# Side-chain preferences of an antibody Fv against a Bradyrhizobium ArsR family regulator

An arginine projecting from a helix was the most distinctive residue of the modelled site on the target, an ArsR family transcriptional regulator from Bradyrhizobium. The antibody's light chain met this arginine, while its heavy chain covered a neighbouring loop.

Target sequence: MEAPTPGMQNPLRQARLYGYLIEREGALFHPGGSHPLCSAGMTRRMIEAGWLVKAGDRYELTPQAQERIAPRAMSSG

Starting design: VH: QVQLVQSGAEVKKPGASVKVSCKASGYTFTDNTMHWVRQAPGQGLEWMGYIFPGYGWAKYNEKFRGKATMTSDTSASTAYMELSSLRSDDTAVYYCAREASDSSAFDYWGQGTTVTVSS VL: DIVMTQSPSTLSASVGDRVTITCKASQDIGKFLAWYQQKPGKAPKLLISDATKLQSGVPSRFSGSGSGTEFTLTISSLQPDDFATYFCQQDYSDVWTFGQGTKLEIK

Here is the predicted structure of the unmutated complex.
Amino acid sequence: MEAPTPGMQNPLRQARLYGYLIEREGALFHPGGSHPLCSAGMTRRMIEAGWLVKAGDRYELTPQAQERIAPRAMSSG
Amino acid sequence: QVQLVQSGAEVKKPGASVKVSCKASGYTFTDNTMHWVRQAPGQGLEWMGYIFPGYGWAKYNEKFRGKATMTSDTSASTAYMELSSLRSDDTAVYYCAREASDSSAFDYWGQGTTVTVSS
Amino acid sequence: DIVMTQSPSTLSASVGDRVTITCKASQDIGKFLAWYQQKPGKAPKLLISDATKLQSGVPSRFSGSGSGTEFTLTISSLQPDDFATYFCQQDYSDVWTFGQGTKLEIK
Repeated sequence: MEAPTPGMQNPLRQARLYGYLIEREGALFHPGGSHPLCSAGMTRRMIEAGWLVKAGDRYELTPQAQERIAPRAMSSG
Repeated sequence: QVQLVQSGAEVKKPGASVKVSCKASGYTFTDNTMHWVRQAPGQGLEWMGYIFPGYGWAKYNEKFRGKATMTSDTSASTAYMELSSLRSDDTAVYYCAREASDSSAFDYWGQGTTVTVSS
Repeated sequence: DIVMTQSPSTLSASVGDRVTITCKASQDIGKFLAWYQQKPGKAPKLLISDATKLQSGVPSRFSGSGSGTEFTLTISSLQPDDFATYFCQQDYSDVWTFGQGTKLEIK
């Protein structure tokens, strides 16, 4: 699994922070978010490259992605 | 087939506004992010921002924040870009471009709308 | 912003020639580079995505190579329809940037 691009870094960090992302009309949001985290093409790129997987009504990090992503935006909790 | 058809050329005076339209056909309009790109006379291409057509939220290149406003009308499968407080250096061809489904490159482009700002 | 620099700025060539156009990124962008062709008065047309992926309907004489910071567009045998301006574009970051263009002219 290759390193995430800059366009993927924020969405992937939010997915790790919140545990999942919400999809609305082709756009990804963190829970409680007011605007999309990235473009539609970037979302498809993350899914195709195995960073995210659809789990019911949500998108979650794959196990491989969890191992790869640095815990930058995580709180101490 | 995928087609993006833009509104016609505009001639404006400094201080005016212009609203360019981009009508999409041949695909589900809300499936793809729509980008706007400008090309000043004899110059290269400059990315201005994108809109999520279904959600209606736009992200701007910081150079164009406050200058450009991007909107959409899902029922008409049409994206819009409005430029405010026009200046002579806003003279350019403005393109809408669809973000591809399998990359973040732009796979289909409108024919361009020439906006000329002159006193 | 990631600066994309093309060389040469202008290239003169004859029908049948093999031509190469180079694009250099100001930082490592992996494979996330596209090539476009633009003819006078027309919109750009996507030729290649992800550095090497030829788009449907684009002639096989076009090919792309490279990764990281240096990329090449090659036309193996130049045809009359290929005289145009070519742009590279990175789609690596969430601020899309283009090279300044390479004008390919008939010799």

All structures were predicted, and each effect came from comparing computed interfaces, with nothing measured. Heavy- and light-chain residues carry the prefixes H: and L: and are numbered sequentially along each chain; unprefixed residues belong to the target. Each candidate was built from and compared with the best design so far, and changes were carried forward only where stated.

## 1. H:T33L

Leucine replaced H:Thr33 in CDR-H1, which lay against Ser39 and hydrogen-bonded to the Ala40 backbone. The change was predicted to weaken binding greatly. No reliable pose emerged, but leucine may have been too long for this position.

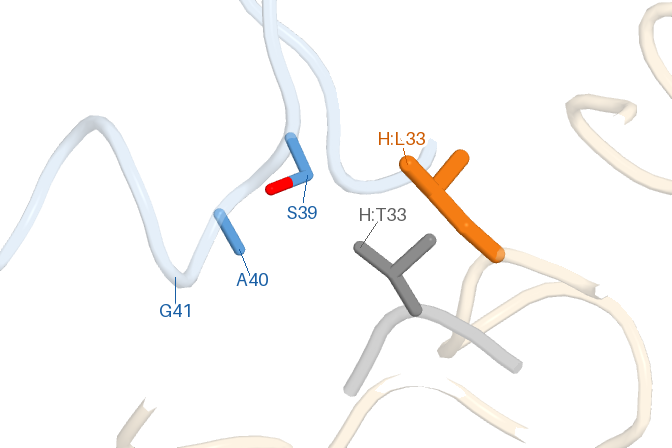
H:T33L beside Ser39, Ala40 and Gly41, with the old side chain gray, the new one orange and target residues blue. Here and below, any dashes link polar atoms that lie close in one sampled model; the discussion ignores those that don't recur across predictions.

## 2. H:G54R and L:D94H

Both positions were peripheral: H:Gly54 in CDR-H2 grazed Glu25, and L:Asp94 in CDR-L3 grazed Gly7. The calculation disfavored the pair and left its placement uncertain. Added bulk or altered charge at either position could have been responsible.

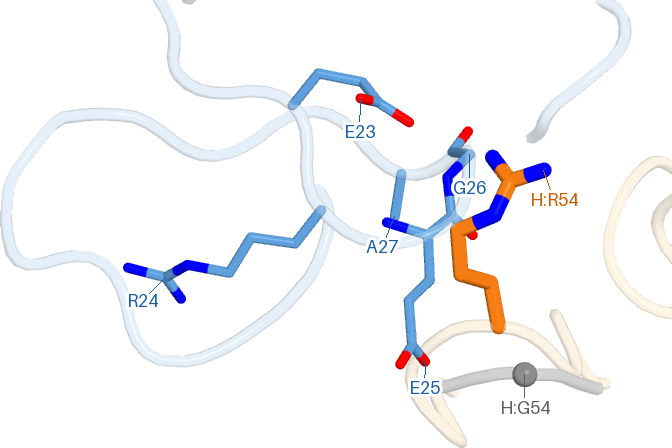
H:G54R, overlaid on the earlier pose, with Glu23 through Ala27.

## 3. H:N32R and H:Y50F

H:Asn32 brushed Arg44, while H:Tyr50 in CDR-H2 rested on Ser39 and hydrogen-bonded to its backbone. Predicted binding was essentially unchanged. H:Phe50 kept the packing without the bond, and H:Arg32 brought a like charge near Arg44. H:Trp57 gained Leu37 and Cys38 as H:Phe52 lost Cys38, a rearrangement that perhaps offset those costs.

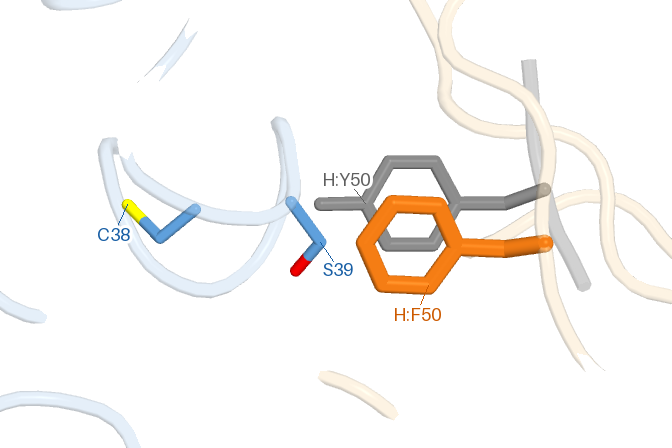
H:Y50F with Cys38 and Ser39.

## 4. H:E99R and L:F32Y

H:Glu99 in CDR-H3 hydrogen-bonded to Ser39 and the Gly41 backbone, and L:Phe32 in CDR-L1 lay against Thr5 and Arg45. This candidate was strongly disfavored by the calculation and could not be placed reliably. Arginine's side chain cannot accept hydrogen bonds as glutamate's does, a plausible cause, although the tyrosine may have contributed.

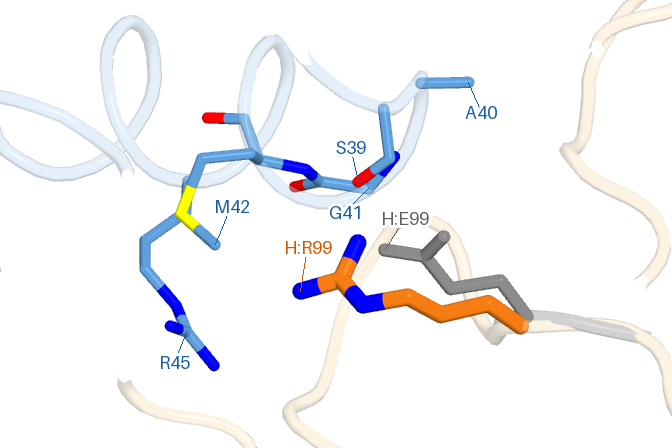
H:E99R, overlaid on the earlier pose, near Ser39, Gly41 and Arg45.

## 5. H:Y50N and H:F52W

H:Tyr50 engaged Ser39, and H:Phe52 spanned Gly26, Ala27, Pro36 and Cys38 through Ala40. Together the changes were predicted to weaken binding. With no dependable pose, lost packing at the first position and crowding at the second both remained possible.

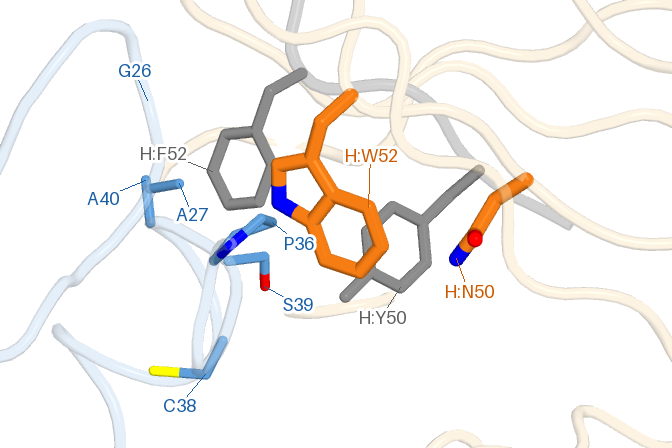
H:F52W and H:Y50N among Ala27, Pro36, Cys38 and Ser39.

## 6. H:G54F and H:Y55V

H:Gly54 scarcely reached Glu25, whereas H:Tyr55 covered Phe29 and Pro36 and hydrogen-bonded to Glu25 and Ser34. A large loss of binding was predicted, and the pose was unresolved. Valine probably could not match the ring's reach, or the loop may have needed its flexible glycine.

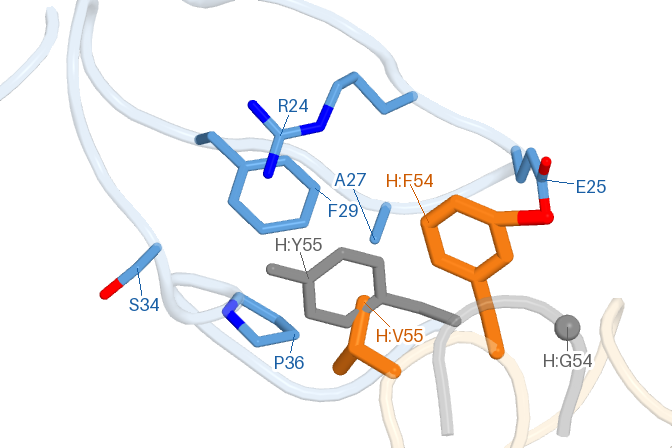
H:Y55V and H:G54F with Glu25, Phe29, Ser34 and Pro36.

## 7. H:W57T and L:S93L

H:Trp57 in CDR-H2 leaned on His35 and Pro36, while L:Ser93 in CDR-L3 skimmed Pro6 and Gly7. The calculation heavily disfavored this combination and gave no trustworthy pose. Leucine might have crowded the target, but its effect could not be separated from the threonine's.

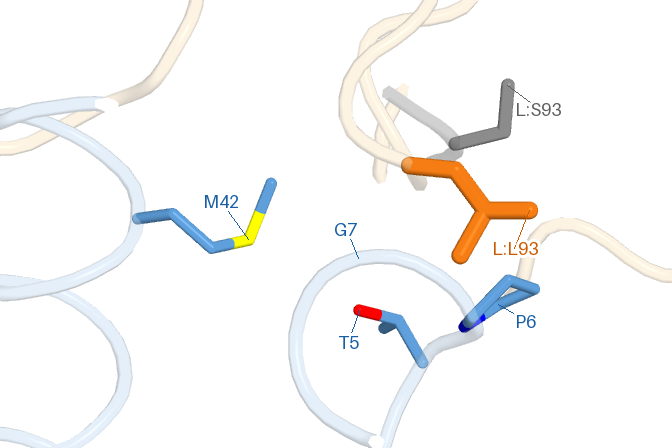
L:S93L, overlaid on the earlier pose, with Thr5, Pro6, Gly7 and Met42.

## 8. H:D31G

Glycine replaced H:Asp31 in CDR-H1, whose backbone hydrogen-bonded to Arg44. The change was predicted to strengthen binding and was carried forward. H:Gly31 only grazed Arg44, so the contacts did not explain the gain; a more flexible loop may have settled more easily.

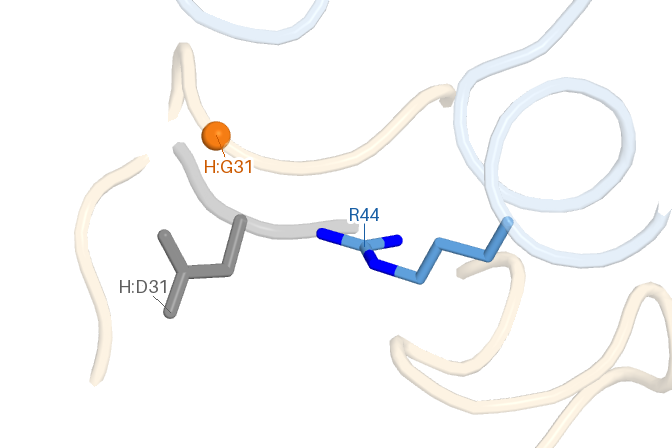
H:D31G beside Arg44.

## 9. H:E99S and L:D91E

This candidate altered two acids: H:Glu99, bonded to Ser39 and Gly41, and L:Asp91 in CDR-L3, salt-bridged to Arg45. Predicted binding fell sharply, with no reliable pose. Shortening one side chain or lengthening the other may have put polar partners out of register.

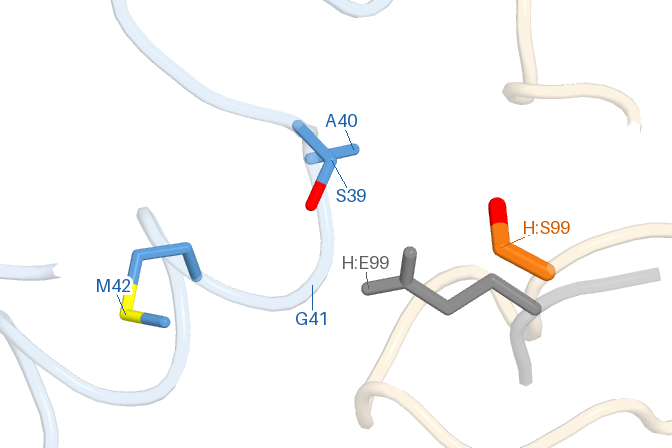
H:E99S with Ser39 through Met42.

## 10. H:F52H and H:S104T

H:Phe52 contacted Ala27, Pro36, Cys38 and Ser39, and H:Ser104 in CDR-H3 hydrogen-bonded to the Met42 backbone. The calculation showed no clear preference. H:His52 retained only Pro36 and Ser39, and other contacts with Ser39 and Gly41 lapsed, but H:Thr104 packed against Met42 and hydrogen-bonded to Arg45. Gains and losses may have cancelled.

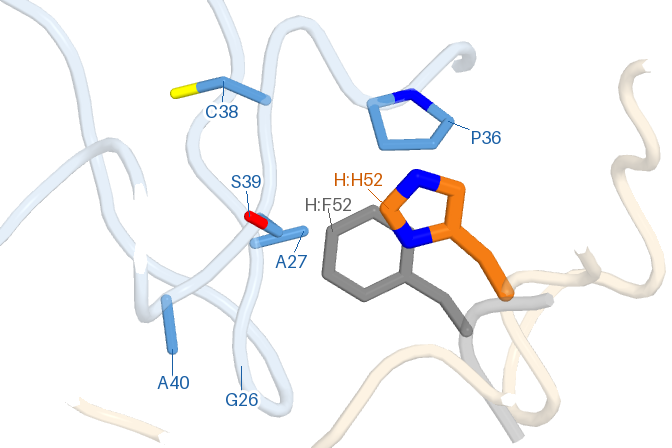
H:F52H among Ala27, Pro36, Cys38 and Ser39.

## 11. H:E99Q and L:F32E

An amide replaced H:Glu99, the partner of Ser39 and Gly41, and an acid replaced L:Phe32, which covered Thr5 and Arg45. Binding was predicted to weaken greatly. The pose was uncertain, but the result was consistent with a need for a carboxylate at H:99, a ring at L:32, or both.

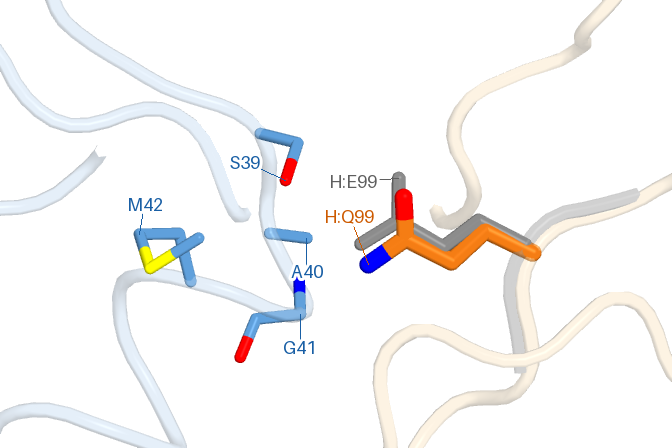
H:E99Q, overlaid on the earlier pose, with Ser39 through Met42.

## 12. H:Y55F

This change removed the hydroxyl of H:Tyr55, a residue that now hydrogen-bonded to the Arg24 backbone and rested on Phe29. Computed binding stayed about level. H:Phe55 packed against Arg24, Glu25, Ala27 and Phe29, suggesting that the ring alone sufficed.

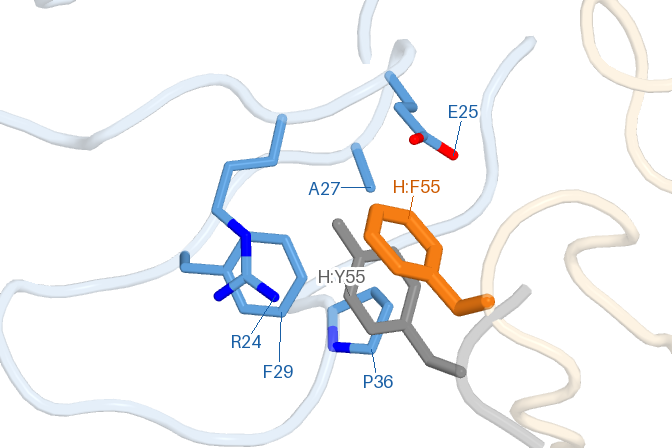
H:Y55F with Arg24, Glu25, Ala27, Phe29 and Pro36.

## 13. L:F32E and L:S93G

L:Phe32 lay across Thr5 and Arg45, while L:Ser93 just reached Met42. The pair was disfavored by the calculation. L:Glu32 formed a salt bridge with Arg45 but lost Thr5, and L:Gly93 only brushed Gly7 and Met42. The new ion pair apparently did not repay the lost ring packing or a looser CDR-L3.

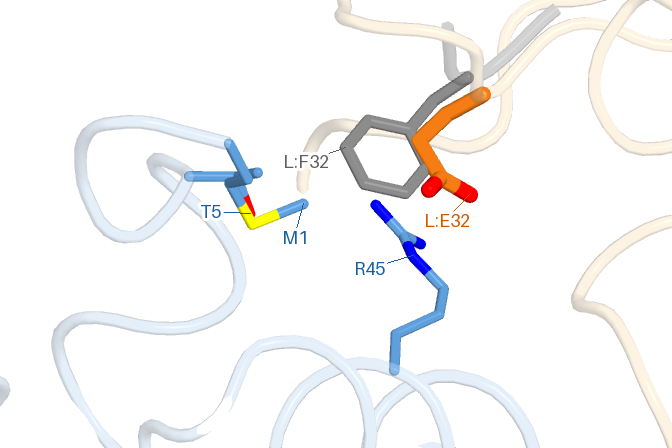
L:F32E with Met1, Thr5 and Arg45.

## 14. L:F32N and L:Y92F

Both original rings touched Thr5, with L:Phe32 also meeting Arg45 and L:Tyr92 meeting Pro6. Weaker binding was predicted. L:Phe92 preserved the tyrosine's contacts and L:Asn32 hydrogen-bonded to Arg45, but that arginine lost its salt bridges to L:Asp50 and L:Asp91. The L:Phe32 ring may have held Arg45 toward these acids, although its role was not isolated.

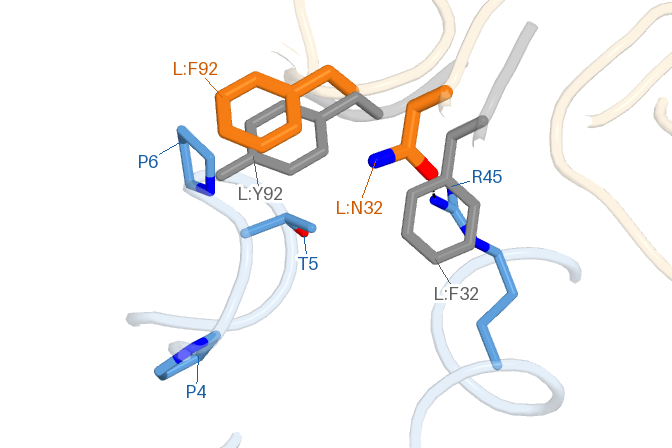
L:Y92F and L:F32N with Pro4, Thr5, Pro6 and Arg45.

## 15. H:W57S and H:S104T

H:Trp57 rested on His35 and Pro36, and H:Ser104 bonded to the Met42 backbone. The calculation favored this candidate, and both changes were kept. H:Ser57 touched Phe29 and Pro36, while H:Thr104 met Gly41 and hydrogen-bonded to Arg45. H:Tyr50 gained Cys38, though the L:Asp50 salt bridge lapsed. Threonine's combination of methyl and hydroxyl may have suited the helix, or the small serine may have let CDR-H2 settle closer.

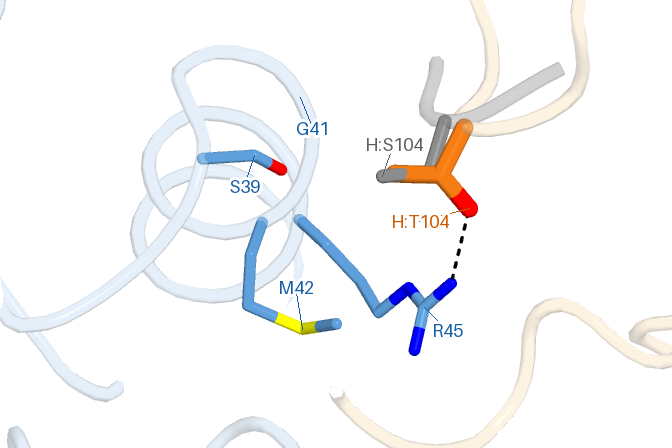
H:S104T with Ser39, Gly41, Met42 and Arg45.

## 16. H:T33V and H:S103N

H:Thr33 now only grazed Ser39 and Ala40, as H:Ser103 in CDR-H3 did Gly41 and Arg44. The changes were predicted to strengthen binding, and both were retained. H:Val33 packed against Ser39, while H:Asn103 stayed marginal. The pose shifted, bringing H:Thr30 onto Glu25, H:Tyr55 onto Pro36 and H:Asp102 onto Arg44, as H:Tyr50 lost its bonds to Cys38 and Ser39. The gain may have come from this repacking, which either change could have prompted.

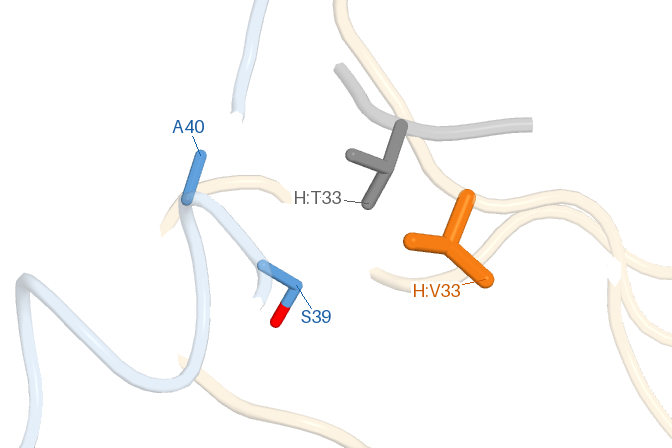
H:T33V beside Ser39 and Ala40.

## 17. H:G31S and L:D50T

H:Gly31 lightly touched Glu25, Gly26 and Ala40, and L:Asp50 in CDR-L2 again bridged to Arg45, close to the like-charged Glu48. The calculation strongly disfavored the pair, yielding no dependable pose. Removal of the salt bridge or crowding of CDR-H1 could have accounted for this.

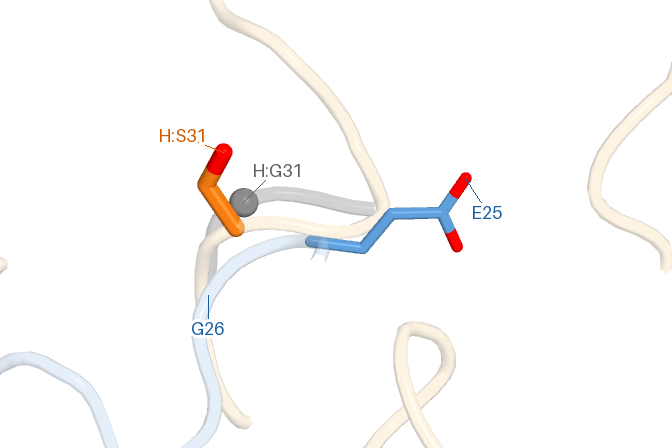
H:G31S, overlaid on the earlier pose, with Glu25 and Gly26.

## The resulting design and the target's preferences

Candidate 16 was the best overall. It carried H:D31G, H:T33V, H:W57S, H:S103N and H:S104T, had a confidently modelled interface, and was predicted to bind far better than the start.

Final design: VH: QVQLVQSGAEVKKPGASVKVSCKASGYTFTGNVMHWVRQAPGQGLEWMGYIFPGYGSAKYNEKFRGKATMTSDTSASTAYMELSSLRSDDTAVYYCAREASDNTAFDYWGQGTTVTVSS VL: DIVMTQSPSTLSASVGDRVTITCKASQDIGKFLAWYQQKPGKAPKLLISDATKLQSGVPSRFSGSGSGTEFTLTISSLQPDDFATYFCQQDYSDVWTFGQGTKLEIK

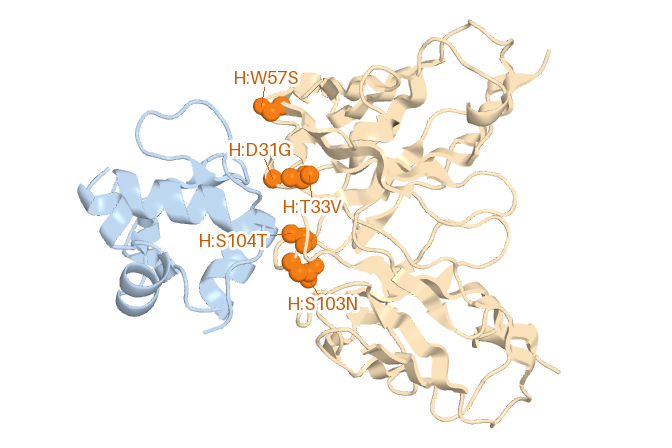
The whole final complex, with the target pale blue, the binder pale orange and side chains differing from the start as orange spheres.

The predictions favored surrounding Arg45 with acids at L:50 and L:91, a phenyl ring at L:32 and a small hydroxyl-bearing side chain at H:104. At Ser39, they favored glutamate at H:99 and a compact, branched residue at H:33. Rings at H:52 and H:55 covered the surface around Pro36, and another at L:92 covered Thr5 and Pro6; the H:55 hydroxyl was dispensable. Glycine at H:31 was the only gain traced to a single change, whereas serine at H:57 and asparagine at H:103 were favored within pairs.

Leucine at H:33 was the clearest thing to avoid. On the less direct evidence of paired changes, the predictions also argued against bulk at H:54 and against replacing H:Glu99, L:Phe32, L:Ser93 or the acids beside Arg45.